The target is the SaV-like protein: MANNIEYKYSEAQIMADLMEYINQTYSGHYSQNKFQATEFIIDAGHGDGFCIGNIIKYAQRYGLKNGKNKADLMKIIHYAIICMHKNHYRDDSTSGETEAEFGGTFGR

The starting design is an 89-residue minibinder: SIKEELIKELEKLLELADNPESSEEEIYEQLFKVVQLVAKLDPMSDFSKLKSVDDVREKVKELKEAYPNVPLPIIIRYVALNEVDDALN

The predicted pose of the binder on its target:
Amino acid sequence: MANNIEYKYSEAQIMADLMEYINQTYSGHYSQNKFQATEFIIDAGHGDGFCIGNIIKYAQRYGLKNGKNKADLMKIIHYAIICMHKNHYRDDSTSGETEAEFGGTFGR
Amino acid sequence: SIKEELIKELEKLLELADNPESSEEEIYEQLFKVVQLVAKLDPMSDFSKLKSVDDVREKVKELKEAYPNVPLPIIIRYVALNEVDDALN
Repeated sequence: MANNIEYKYSEAQIMADLMEYINQTYSGHYSQNKFQATEFIIDAGHGDGFCIGNIIKYAQRYGLKNGKNKADLMKIIHYAIICMHKNHYRDDSTSGETEAEFGGTFGR
Repeated sequence: SIKEELIKELEKLLELADNPESSEEEIYEQLFKVVQLVAKLDPMSDFSKLKSVDDVREKVKELKEAYPNVPLPIIIRYVALNEVDDALN
């Protein structure tokens, strides 16, 4: 349902543009290969360093390469989303249920 | 066109990187061809700073050190696709 918040920093438009940017990354010519590489690096235990390292890369680039490039900010946010997904939203993350013992059954 | 050539050389790179018979030197030489095409399309890319196969080798070494136990094909896929995607769009 619509909310009546008057956003001060263009939040609604920015979130809409961000989703469009993200949707386009799923339809890129080599999107499958890029997802496979990202998933491998995360599964190898480097997810935090990979995501945070890329956030730093594009933060350092902003304002220097191609000026104040909106795409660099979109990349920063996207890597933050991936990191948030890995640590807080994946089905195998700790999400508020506590098993009484270690060694519970797989997938339960 | 340069974009068509880039796509062609990228496909060769990915095939070489995934082939267990490829030497690292073959892979680095092919990656450098991709680097040169990216630099033509996007002179401000990070790839524009790589001027030789030795520069490419050093870049890959940095990535191997940052991501221990990640196989070379994955490192190649990550670095090439990220920069090529930026250059094509």

The site is mostly helical. Target residues A37, F40, I41 and F50 form a hydrophobic patch, covered by the binder's helix 4 and the loop before it. Acidic residues farther along helix 4 pair with the target's K34, K57, R61 and K75, while helix 1 meets Y30 in a target loop.

All structures and effects on binding described here are computed predictions, not measurements. Each variant is built on, and compared with, the best design so far, called the working design. Edits are always to the binder.

What happens when D42P and L81V come together? Loop residue D42 grazes target K65, and L81 in helix 4 rests against target Y30, N33 and K34. The variant is predicted to bind worse and is dropped. It cannot be placed reliably on the target, so contacts offer no explanation, and neither edit can be blamed alone.

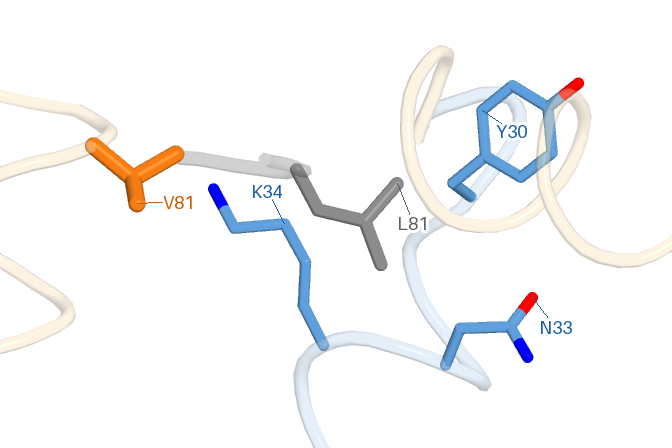
L81V laid onto the earlier pose, with the old side chain gray, the new one orange and target Y30, N33 and K34 blue. Throughout, dashed lines are the polar contacts of just the one model drawn; the discussion ignores those that don't recur across predictions.

What does removing a hydroxyl with Y78F do? In helix 4, Y78 lies against target I41 and F50 and hydrogen-bonds to N54. Predicted binding is about the same, so tyrosine stays. Phenylalanine keeps both hydrophobic contacts, suggesting that the lost hydrogen bond contributes little.

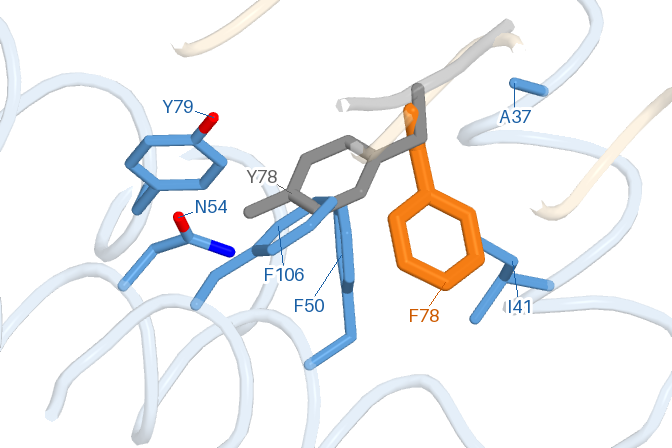
Y78F among target A37, I41, F50, N54, Y79 and F106.

How does an aromatic ring fare in I74F? I74, also in helix 4, covers target A37, F40 and I41. The prediction hardly moves, and the edit is set aside. The ring touches target Q36, A37 and F40, and binder R77 gains a hydrogen bond to Q36, perhaps offsetting the lost contact with I41.

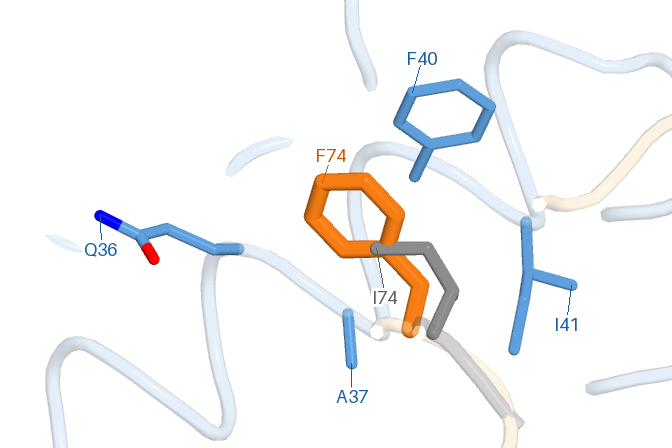
I74F beside target Q36, A37, F40 and I41.

What about I74T, which puts a smaller, polar residue on the same patch? This variant is predicted to bind about as well and is not kept. Threonine reaches target A37 and F40 but not I41, while binder N82 gains packing and a hydrogen bond with target K34. Position 74 apparently need not touch I41.

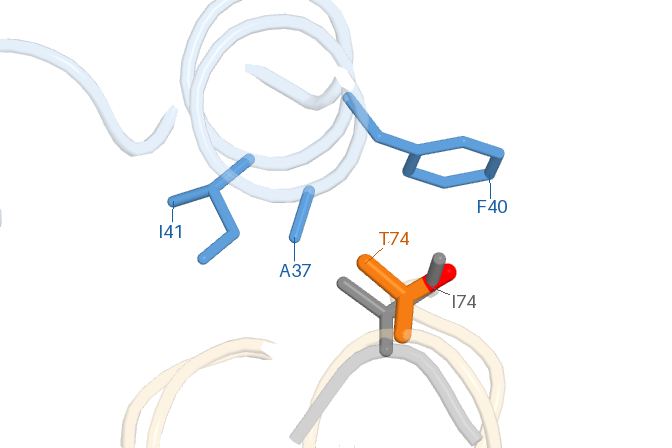
I74T facing target A37, F40 and I41.

Does removing a charge with D46S matter? D46 sits in a loop and only brushes target K57. Predicted binding is essentially unchanged, and aspartate remains. Serine makes no lasting contact, though binder D86 now leans on target R61. The original contact is probably too marginal to count.

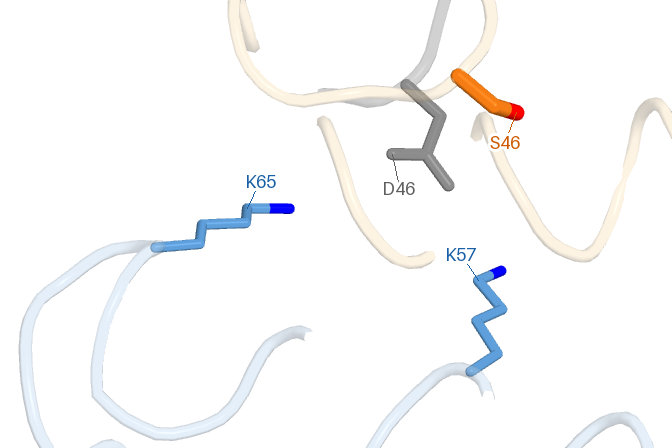
D46S near target K57 and K65.

What comes of shortening a helix 1 side chain with L14V? L14 touches target Y30. The edit is predicted to neither improve nor impair binding and is left behind. Valine loses steady contact with the target, so this interaction seems dispensable here.

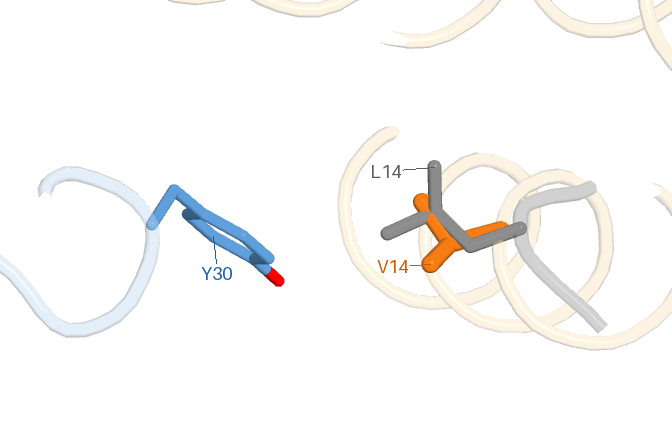
L14V with target Y30.

And D46E, which lengthens the acid that brushes target K57? Binding is predicted to stay level, so the working design stands. Despite its extra reach, glutamate finds no stable partner, consistent with a peripheral position.

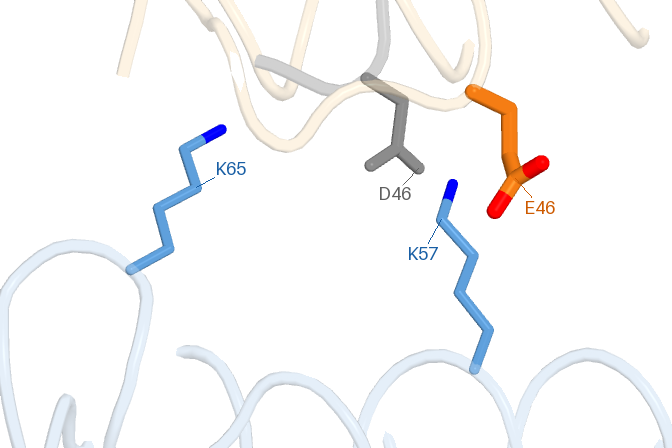
D46E near target K57 and K65.

How do two loop edits, S45Q and V70S, play out? S45 has no regular partner, whereas V70 sits on target F40 and I41. Together they are predicted to impair binding and are discarded. No reliable bound arrangement emerges. Putting polar serine against a hydrophobic patch is a plausible cause, but the two edits are never tested separately.

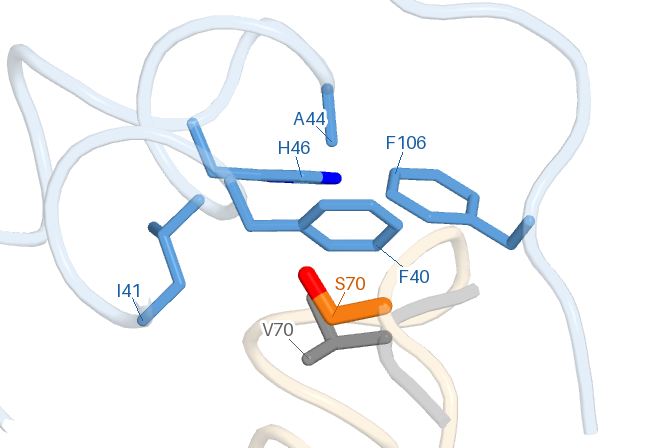
V70S with target F40, I41, A44, H46 and F106.

What follows from replacing a loop proline with P71V? P71 contacts target F40. There is no appreciable change in predicted binding, and proline stays. Valine makes no consistent contact, but the backbone of binder N69 gains a hydrogen bond to target H46, which may compensate.

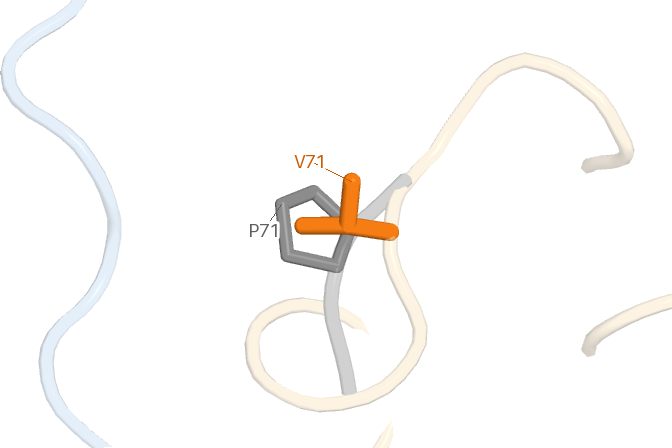
P71V, with the old binder laid onto the new pose and no target residue close enough to draw.

What is the effect of D86S? In helix 4, D86 forms salt bridges with target R61 and K75. The variant is predicted to bind much as before and is not adopted. Serine merely skims target R61 and K65. The contacts do not explain why losing the bridges costs so little.

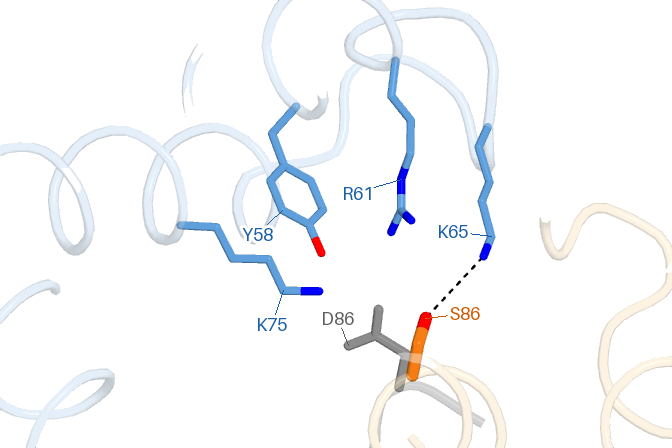
D86S among target Y58, R61, K65 and K75.

Does moving a branch point with I74L make a difference? Isoleucine here spans target A37, F40 and I41. Predicted binding holds steady, so isoleucine remains. Leucine touches only F40, and binder D85 loses its salt bridge to target K34. New contacts from binder D46, F47 and K59 to target F106 may balance those losses.

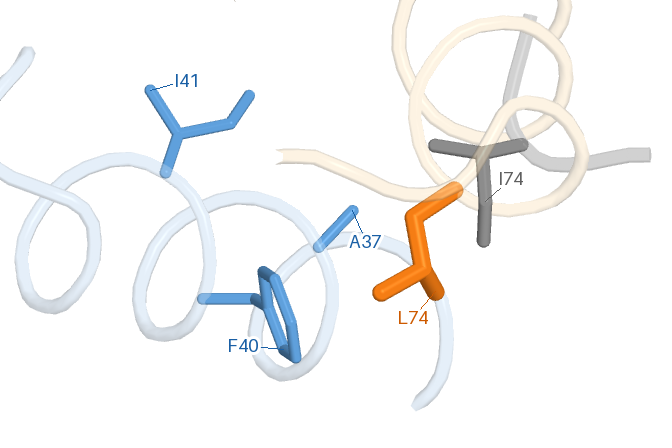
I74L beside target A37, F40 and I41.

What does the same swap do as L81I? L81 lies against target Y30, N33 and K34. This variant is predicted to bind far better and becomes the working design. Isoleucine keeps the same partners, while binder N82 gains packing and a hydrogen bond with target K34, and binder Y78 loses its bond to target N54.

Isoleucine branches closer to the backbone and may fit this surface more snugly. The N82 contacts are unlikely to be the whole story, since they also appear with I74T. Valine branches similarly but is a carbon smaller, and its earlier result is confounded by D42P.

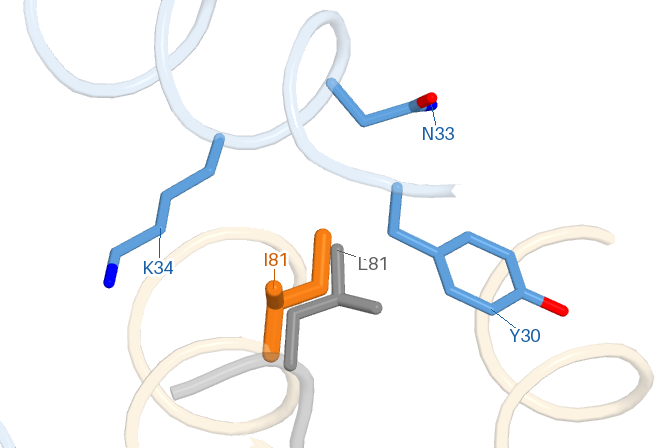
L81I against target Y30, N33 and K34.

What happens when Y78I replaces a ring with a branched chain? In the working design, Y78 now touches target K34, F50 and F106 and hydrogen-bonds to Y79. The edit is predicted to impair binding and is rejected. Isoleucine contacts target A37, I41 and F50, while binder N82 loses its packing on target K34 and its bond to Y58. Given the earlier tolerance of phenylalanine, the ring probably matters more than the hydroxyl.

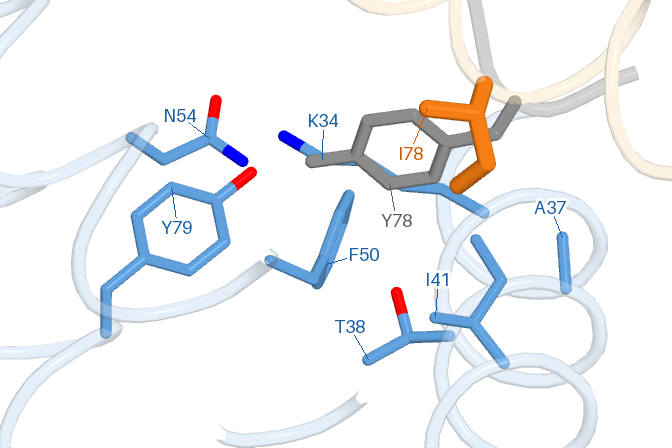
Y78I among target K34, A37, T38, I41, F50, N54 and Y79.

How do L14I and R77K fare together? L14 meets target Y30, and R77 in helix 4 lies along target N33 and A37. The variant is predicted to bind more tightly, and both edits join the working design. I14 still touches Y30, K77 hydrogen-bonds to N33, and binder N69 settles against target A44 and H46. The new hydrogen bond may help, but neither edit can take sole credit.

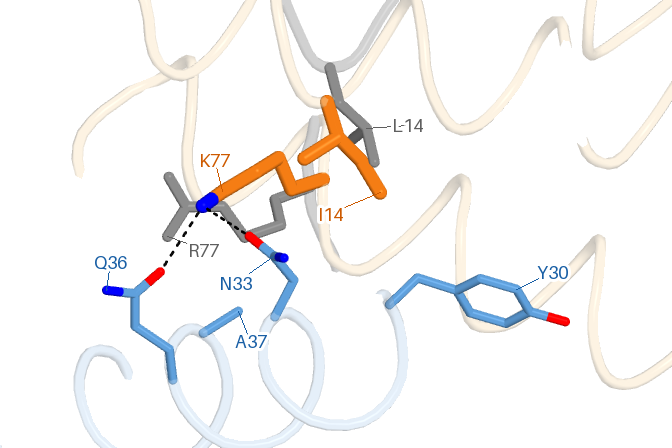
R77K and L14I with target Y30, N33, Q36 and A37.

What does adding a charge with A66K do? A66, in helix 3, lightly touches target H46 and G104. The result is predicted to bind more weakly, so alanine stays. Lysine only grazes H46, and binder D46, L63 and Y67 lose interactions with target G107, F106 and G104, respectively. The long side chain may displace the target's C-terminal tail.

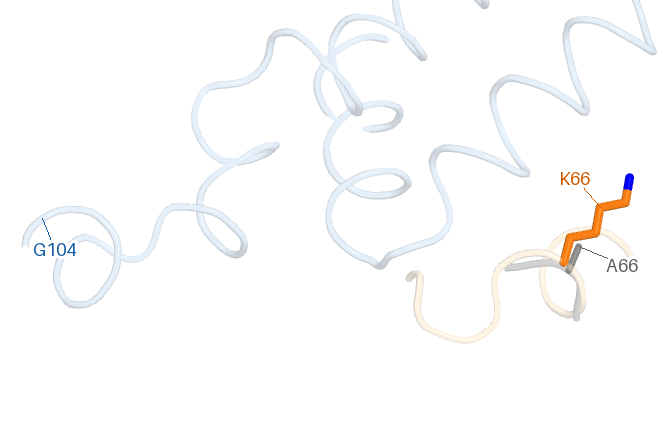
A66K near target G104.

And shortening an acid in helix 1 with E11D? E11 hydrogen-bonds to target Y30 in the starting design but has no steady partner in the working design. The edit is predicted to improve binding and is carried forward. Aspartate both hydrogen-bonds to Y30 and rests against it, although binder Y67 loses its packing on target G104. The shorter, less flexible side chain may hold its carboxylate in place more easily.

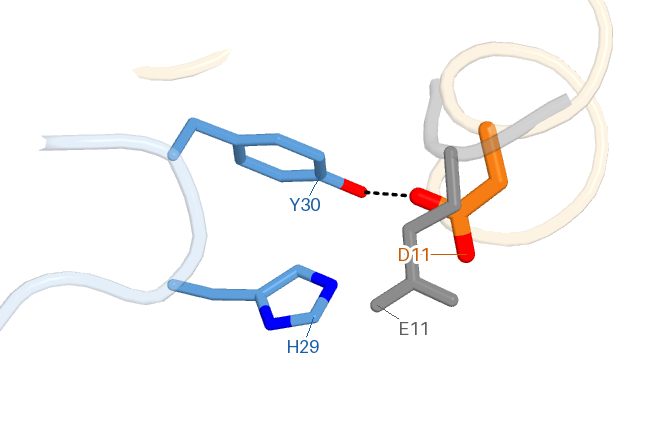
E11D beside target H29 and Y30.

Does trimming a carbon with I7V matter? In helix 1, I7 now lies against target Y30 and shares a backbone hydrogen bond with it. Predicted binding is about equal, and isoleucine is retained. Valine only just reaches Y30, so the other binder residues around that ring may be enough.

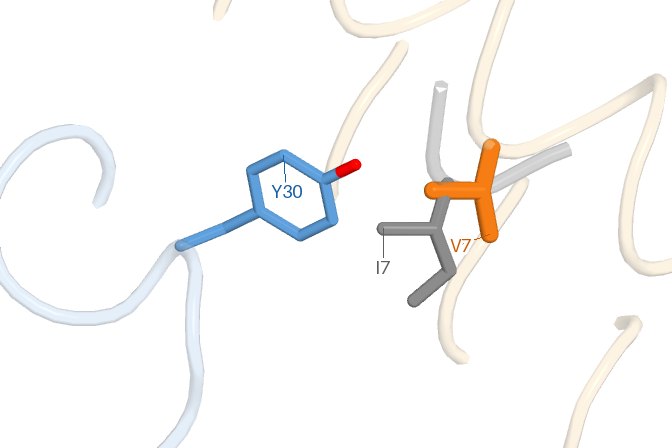
I7V with target Y30.

How does a charged residue fare in I74R? I74 currently covers target A37 and F40. The variant is predicted to bind worse and is dropped. Arginine touches only F40, and binder N69 loses a hydrogen bond to the backbone of target A44. Since phenylalanine, threonine and leucine are tolerated in the starting design, the likely problem is a long, charged side chain on a hydrophobic surface.

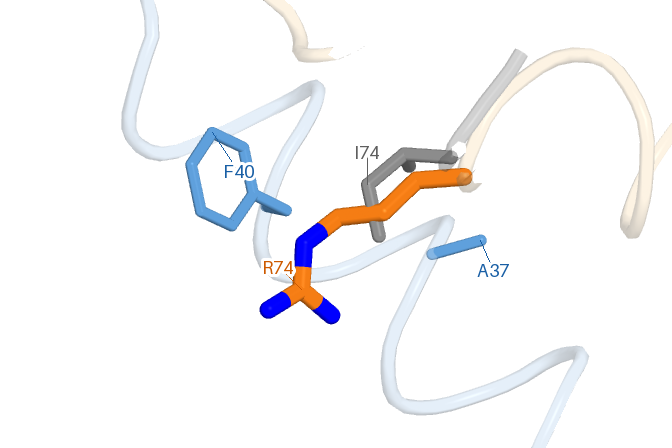
I74R facing target A37 and F40.

The best design overall carries E11D, L14I, R77K and L81I. It has a confidently modelled interface and is predicted to bind far better than the start: SIKEELIKELDKLIELADNPESSEEEIYEQLFKVVQLVAKLDPMSDFSKLKSVDDVREKVKELKEAYPNVPLPIIIKYVAINEVDDALN

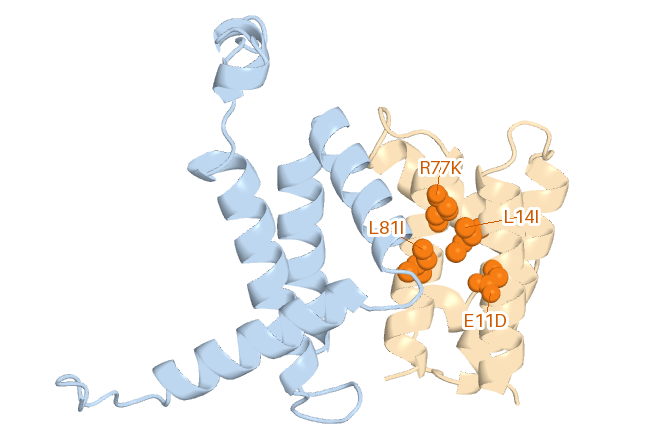
The final complex, with the target pale blue, the binder pale orange and side chains that differ from the start as orange spheres.

The predictions favor a binder that fits closely around target Y30, N33 and K34. Isoleucine at binder position 81 is the clearest preference, followed by aspartate at 11 to engage Y30. Isoleucine at 14 and lysine at 77 are supported as a pair. Over the hydrophobic patch, the predictions favor an aromatic ring at 78 and an uncharged residue at 74, whose shape can vary, and probably a nonpolar residue at 70. Binder N82, E83 and D86 supply polar partners for the target's basic residues, although the charge at 86 appears dispensable in the starting design.

The edits to avoid are arginine at 74, lysine at 66 and isoleucine at 78, along with the combinations D42P with L81V and S45Q with V70S.